Nanobody variants against a bacterial DUF3795 domain-containing protein

The target was a bacterial DUF3795 domain-containing protein: MMEEILTRCGYRCDLCLAYRPNVEAYPSNQQTLSDGWHKYFGFRIPPEQIICDGCMANEPGLIDTACPVRPCVIERGYANCSQCPDYGCEKLVERLVVYEDIAARAGGAIPEEDRTRFIAPYENQRRLEQLRREAH

The starting nanobody, numbered sequentially like the target, was: QVQLVESGGGLVQAGDSLRLSCAASGRNVYNLGMGWFRQAPGKERERVASIYSLAGATDYADSVKGRFTISRDNAKRTLYLQMNTLKPEDTAVYYCAALTLRGDEYWGQGTQVTVSS

Structure prediction before any mutation:
Amino acid sequence: MMEEILTRCGYRCDLCLAYRPNVEAYPSNQQTLSDGWHKYFGFRIPPEQIICDGCMANEPGLIDTACPVRPCVIERGYANCSQCPDYGCEKLVERLVVYEDIAARAGGAIPEEDRTRFIAPYENQRRLEQLRREAH
Amino acid sequence: QVQLVESGGGLVQAGDSLRLSCAASGRNVYNLGMGWFRQAPGKERERVASIYSLAGATDYADSVKGRFTISRDNAKRTLYLQMNTLKPEDTAVYYCAALTLRGDEYWGQGTQVTVSS
């Protein structure tokens, strides 16, 4: 059973089909996620390149090599962006995923299986905002 | 706002090379992917090449594989398209585009490439 892995920007690596333990358990995840990311986010990554050690790993091989949030959070010494006094900065805002925005682009409600596999791992705005509410 | 400006187009002979550049300005937003598209007179715009921040993945239209190379310099906020062994069929207006995680699309105004026999 895999524990929850909440990243610095509020993603969930344990839920991500590209996470190395998940790909090792289900190699078909690579093709599935290539198709799902293309369907809902519009980009296409060749399946053989869809593998990631996770943002929280030490010296990881990351699929997102240009993320500006990870180095910022590490330098500032927070667990994630919810703890930062500059919450809502440009670096974070451009990485926020909100289900309603994705559904609107898709033309309506997204089937539950598709949401679970392709959207929910990255639905970070609600997670970070919940953490901020709990801190006060 | 983000602006994309293409340059490097021109008139060349078949077999020549050109390098197109696309400079981004304005807000420094995270782009999931960037690409080059082209449109010949009377034809639909078609994708030529894409490059993504994820895995550094690249993808090319069949008609340009082995001849064109897309690359990106994030520090300079510039996207490149190296076009080798140009053919008259490559004649088109070439556009640079960017896609954000939020689903926004940004397009340049285009640069003309003309390849004569």

All structures and outcomes described here were computed, not measured.

The first variant, p.Tyr30Met + p.Leu54Lys, scored far below the starting design. In CDR1, Tyr30 had hydrogen-bonded to target Asp64, while Leu54 in CDR2 had nestled among target Trp37, Phe43, Ile45, Ile63 and Asp64. The variant could not be placed reliably. Losing the hydrogen bond and putting a charge in a largely greasy pocket were both plausible causes.

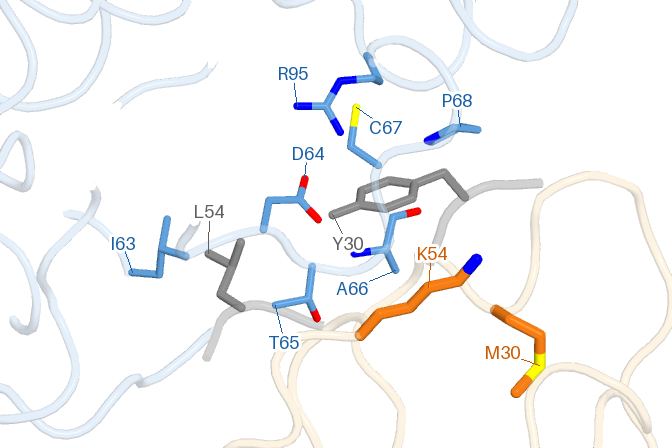
p.Tyr30Met + p.Leu54Lys overlaid on the earlier pose near target Ile63, Asp64 and Ala66, with old side chains gray, new ones orange and target residues blue. Dashes in these pictures mark polar contacts in a single prediction; the text counts only contacts that most of the models share.

With p.Asn28Thr + p.Asn31Leu + p.Leu54Met, the nanobody came out ahead in the prediction and became the current lead. In CDR1, Thr28 rested against target Glu94, where asparagine had made no lasting contact, and position 31 had no steady partner before or after. Met54 occupied the same pocket as leucine. Meanwhile, binder Arg27 lost its salt bridge to Glu94, and Val29 its packing there. No single edit could take the credit.

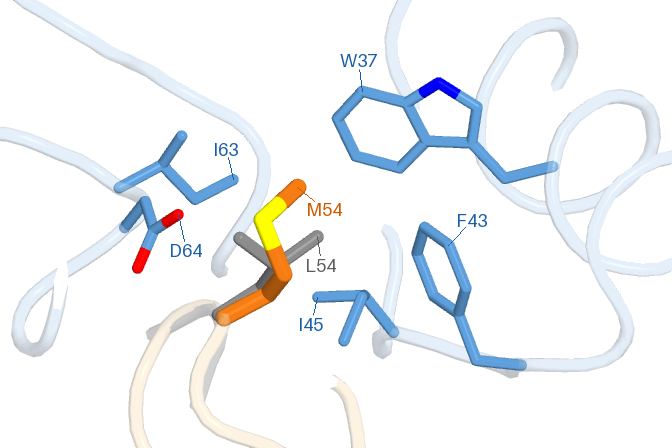
p.Leu54Met among target Trp37, Phe43, Ile45, Ile63 and Asp64.

The combination p.Tyr30Leu + p.Tyr52Arg + p.Arg102Tyr ranked far lower than the current lead, and its binding mode was uncertain. It removed Tyr30's hydrogen bond to target Asp64, the CDR2 ring that lay against target Phe43 and Ile45, and the CDR3 charge that paired with target Asp101. Any of these losses might have mattered.

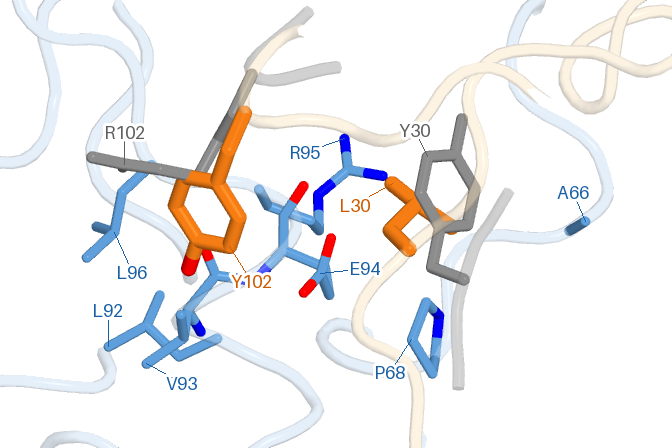
p.Tyr30Leu + p.Arg102Tyr overlaid on the earlier pose near target Ala66, Pro68 and Glu94.

A related variant, p.Tyr30Phe + p.Tyr52Ile + p.Arg102Tyr, was also far inferior by the score and gave no dependable model of the complex. Keeping a ring at binder position 30 and a hydrophobic group at 52 was not enough in this combination. Phenylalanine lacked the hydroxyl for target Asp64, and Tyr102 again lacked the charge for target Asp101.

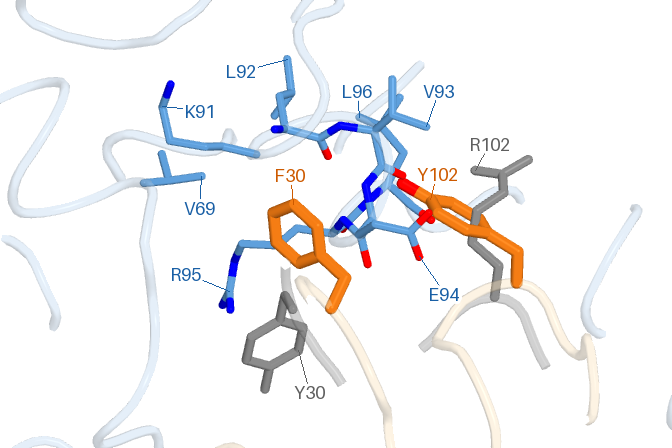
p.Tyr30Phe + p.Arg102Tyr overlaid on the earlier pose near target Val93, Glu94 and Arg95.

On its own, p.Arg27Lys scored about level with the current lead and was not kept. Both side chains only grazed target Glu90 from CDR1, so exchanging one positive charge for another probably changed little.

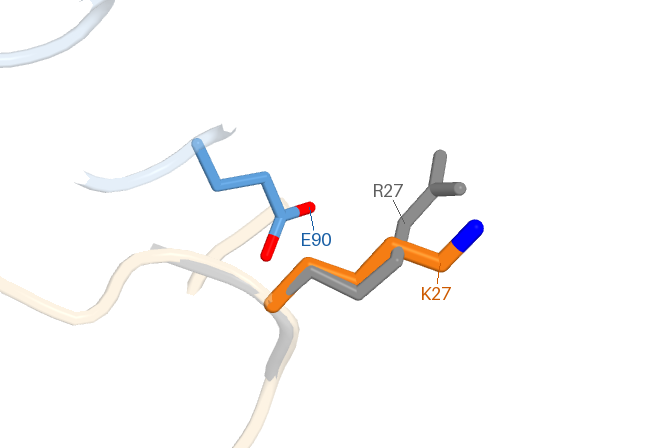
p.Arg27Lys beside target Glu90.

The reversion p.Met54Leu left the ranking essentially unchanged, and methionine stayed. Leucine reached the same target residues, Trp37, Phe43, Ile45, Ile63 and Asp64, although binder Thr28 lost its contact with target Glu94. The pocket seemed to accept either hydrophobic side chain, which argued against Met54 alone explaining the earlier gain.

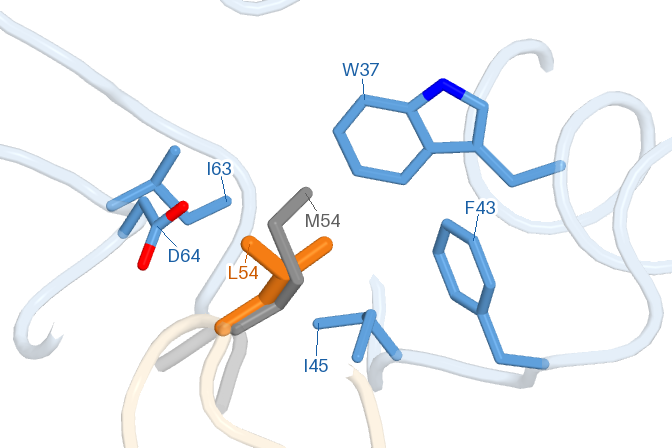
p.Met54Leu among target Trp37, Phe43, Ile45 and Ile63.

Next, p.Thr28Gly + p.Tyr52Asn was computed to be strongly unfavorable. Thr28 had touched target Glu94, and Tyr52 had covered target Phe43 and Ile45, but the variant had no trustworthy pose to compare. A small polar asparagine would cover that hydrophobic surface poorly, and glycine may also have loosened CDR1.

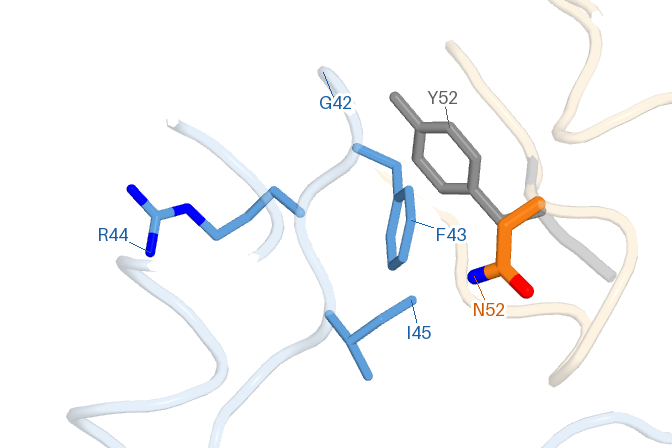
p.Tyr52Asn overlaid on the earlier pose beside target Phe43, Arg44 and Ile45.

The variant p.Thr28Asn + p.Met54Leu + p.Leu99Lys roughly tied with the current lead, which stood. Asn28 brushed target Glu90 instead of packing against Glu94, and Leu54 kept the pocket contacts. In CDR3, Lys99 barely reached target Phe41, much like the leucine before it. Binder Val29 regained contact with target Glu94, but binder Asp104 also came near that carboxylate, an approach of like charges that may have offset any benefit.

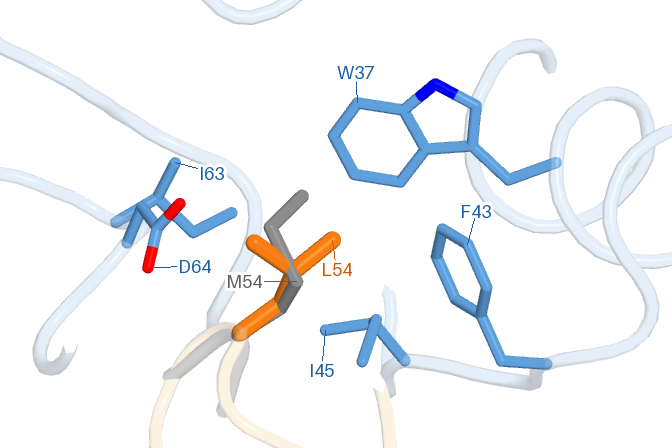
p.Met54Leu with target Trp37, Phe43, Ile45, Ile63 and Asp64.

Combining p.Gly33Glu + p.Met54Leu + p.Ala57Val put the design behind in the prediction. Glu33 in CDR1, like glycine, found no steady partner, and Val57 in CDR2 kept alanine's contact with target Ile45. However, position 54 lost target Trp37, binder Leu101 lost target Phe41 and Val97, and binder Thr28 lost target Glu94. Since Leu54 alone had been tolerated, added bulk or charge at 33, or bulk at 57, may have disturbed how the loops sat.

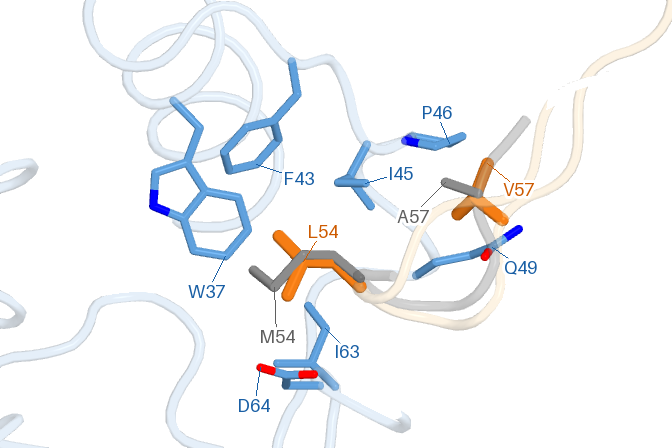
p.Met54Leu + p.Ala57Val near target Trp37, Phe43, Ile45 and Pro46.

The single edit p.Tyr52Trp ranked higher and was carried into the current lead. Tryptophan preserved the packing against target Phe43 and Ile45 and added a hydrogen bond to the backbone of target Arg44. Elsewhere, binder Arg27 gained a salt bridge with target Glu90. The indole probably suited this target loop because it offered both a broad face for the hydrophobic side chains and an NH for the main chain.

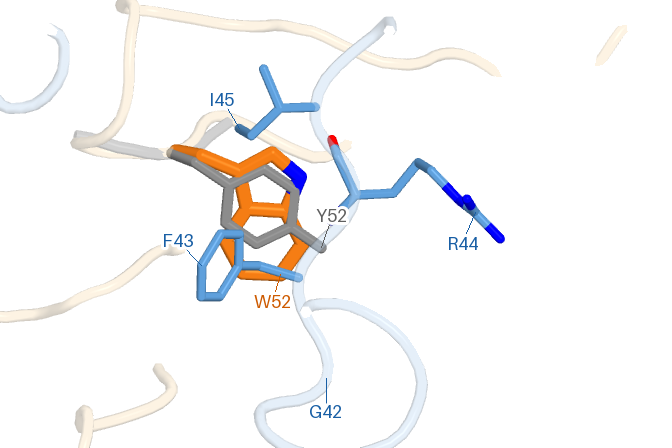
p.Tyr52Trp beside target Gly42, Phe43, Arg44 and Ile45.

The CDR1 pair p.Tyr30Phe + p.Leu32Ala scored far below the current lead and could not be positioned with confidence. Tyr30 had hydrogen-bonded to target Asp64 while lying against Ala66 and Pro68, and binder Leu32 had leaned on target Phe43. The edits removed the hydroxyl and most of the leucine side chain together, so their costs could not be separated.

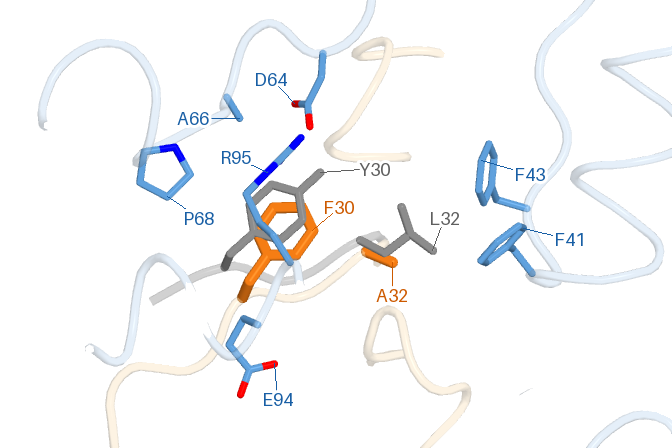
p.Tyr30Phe + p.Leu32Ala overlaid on the earlier pose near target Phe43, Asp64 and Pro68.

The variant p.Leu32Met + p.Ala55Pro + p.Leu99Phe came out far behind. In CDR2, Ala55 had packed against target Gln49 and made a main-chain hydrogen bond with target Ile63. Proline, which has no amide hydrogen, only skimmed those residues. The nanobody shifted: Met32 met target Arg95 instead of Phe43, Phe99 had no stable contact, Tyr30 let go of target Asp64, and Val29 left target Lys91. The broken backbone bond was a plausible trigger, though it was not tested alone.

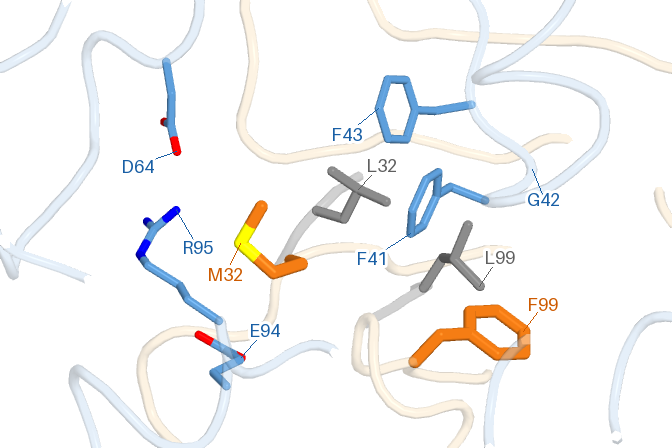
p.Leu32Met + p.Leu99Phe near target Phe41, Phe43 and Arg95.

In CDR3, p.Gly103Asp alone was computed to be highly unfavorable. Glycine had scarcely touched target Arg105, and the variant yielded no reliable pose, so the contacts did not explain the drop. The loop may have needed glycine's small size or backbone freedom, or tolerated another negative charge poorly.

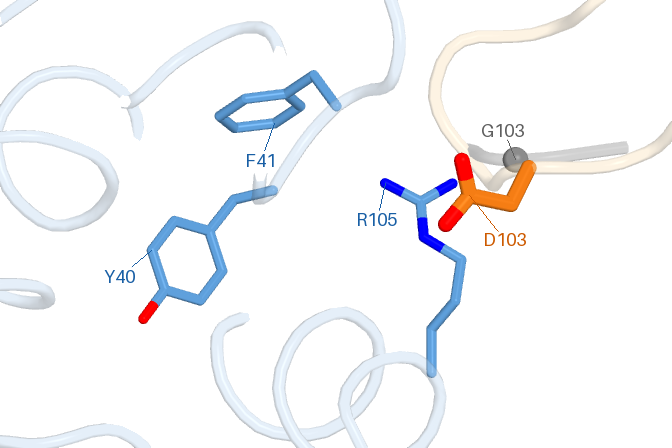
p.Gly103Asp overlaid on the earlier pose near target Tyr40, Phe41 and Arg105.

The neighboring edit p.Arg102Val ranked much lower than the current lead. Valine made a hydrogen bond to target Arg105 through its backbone but could not replace arginine's salt bridge with target Asp101. Binder Val29 also moved from target Lys91 to Glu94. As a single edit, this showed that Arg102 mattered to the prediction, most likely for its reach and charge.

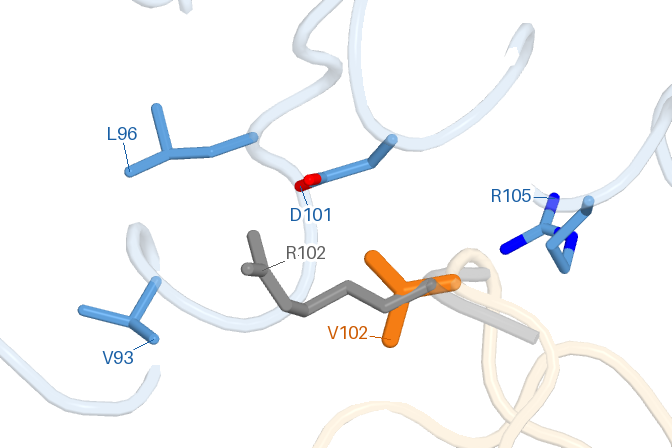
p.Arg102Val near target Val93, Asp101 and Arg105.

In the Trp52 background, p.Met54Leu + p.Ala57Val was far inferior by the score. Val57 reached target Pro46 as well as Ile45, but Leu54 lost target Ile63, and binder Trp52 lost its contact with Ile45. Given the earlier neutral result for Leu54, the branched valine was the likelier culprit, perhaps by crowding its CDR2 neighbors.

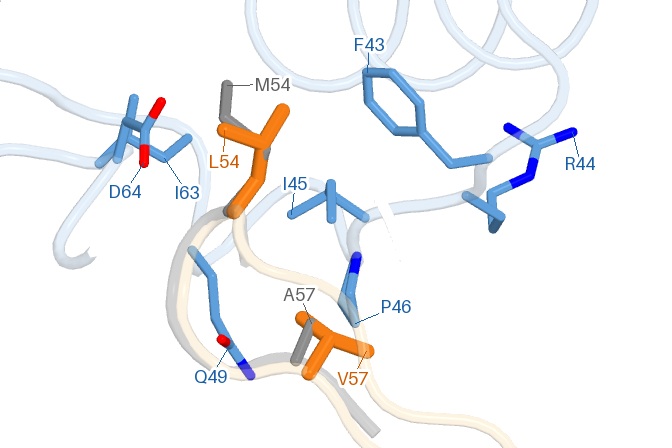
p.Met54Leu + p.Ala57Val near target Ile45, Pro46 and Ile63.

The CDR3 pair p.Leu99Arg + p.Asp104His scored above the current lead and replaced it. Position 99 stayed marginal, grazing target Gly42 instead of Phe41. Asp104 had lacked a steady partner, whereas His104 packed against target Glu94 and hydrogen-bonded to it. Binder Thr100 also gained a hydrogen bond to Glu94, the Thr28 backbone gained one to target Glu90, and Tyr30 reached target Arg95, while Val29 left target Lys91. Replacing an acid near Glu94 with a hydrogen-bond donor was an attractive explanation, but Arg99 may have contributed.

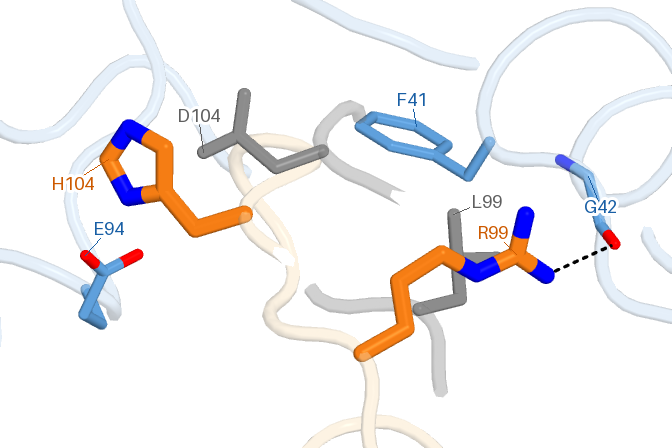
p.Leu99Arg + p.Asp104His near target Phe41, Gly42 and Glu94.

With p.Leu32Ile + p.Gly56Leu + p.Leu101Val, the design ranked lower. Ile32 still met target Phe43, and position 56 in CDR2 still only brushed target Thr65. The clearer change was in CDR3, where Leu101 had spanned target Phe41, Arg95 and Val97 but valine reached only Phe41. Binder Arg102 also lost a hydrogen bond to the backbone of target Val93. Valine was probably too short for this site.

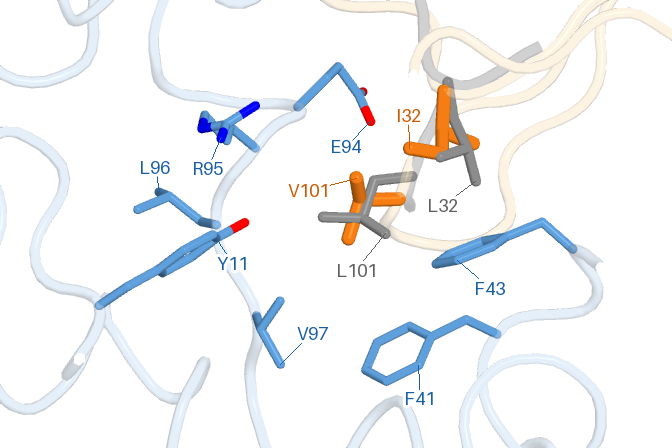
p.Leu32Ile + p.Leu101Val near target Phe41, Phe43, Arg95 and Val97.

The variant p.Leu32Ile + p.Thr100Ile + p.Leu101Ile came out far behind the current lead, with no convincing placement on the target. Isoleucine at 100 lacked threonine's hydroxyl for bonding to target Glu94. At 32 and 101, branching closer to the backbone may have spoiled the leucines' fit against target Phe43 and against Phe41, Arg95 and Val97, respectively. The individual effects remained unresolved.

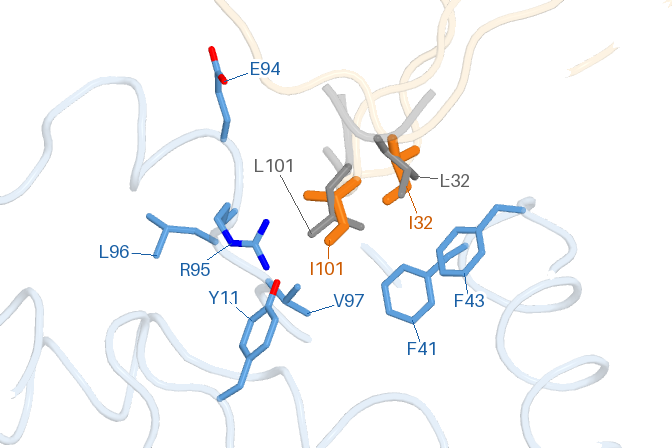
p.Leu32Ile + p.Leu101Ile overlaid on the earlier pose near target Phe41, Phe43 and Val97.

The best design overall carried p.Asn28Thr + p.Asn31Leu + p.Tyr52Trp + p.Leu54Met + p.Leu99Arg + p.Asp104His. It ranked far higher than the start and had a confidently predicted interface. Its sequence was: QVQLVESGGGLVQAGDSLRLSCAASGRTVYLLGMGWFRQAPGKERERVASIWSMAGATDYADSVKGRFTISRDNAKRTLYLQMNTLKPEDTAVYYCAARTLRGHEYWGQGTQVTVSS

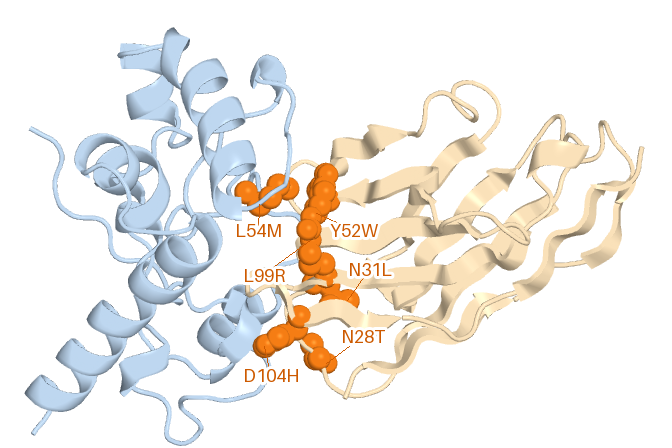
The final complex, with the target pale blue, the binder pale orange and side chains that differ from the start as orange spheres.

Taken together, the predictions favored hydrophobic cover for the target surface around Trp37, Phe41, Phe43 and Ile45. On the binder, that meant tryptophan at 52, methionine at 54 (leucine did as well alongside Tyr52), and leucines at 32 and 101. Small alanines at 55 and 57 appeared to preserve the backbone bond to target Ile63 and leave room for Trp52.

Around that patch, they favored partners for the target's acids: Tyr30 for Asp64, Arg102 for Asp101, Thr100 and His104 for Glu94, and Arg27 for Glu90. Single edits gave the firmest support to binder Trp52, Arg102 and Gly103, and argued directly against valine at 102 and aspartate at 103. Combined edits suggested, less certainly, avoiding replacement of Tyr30, a nonaromatic residue at 52, lysine at 54, proline at 55, and beta-branched side chains at 57 or 101.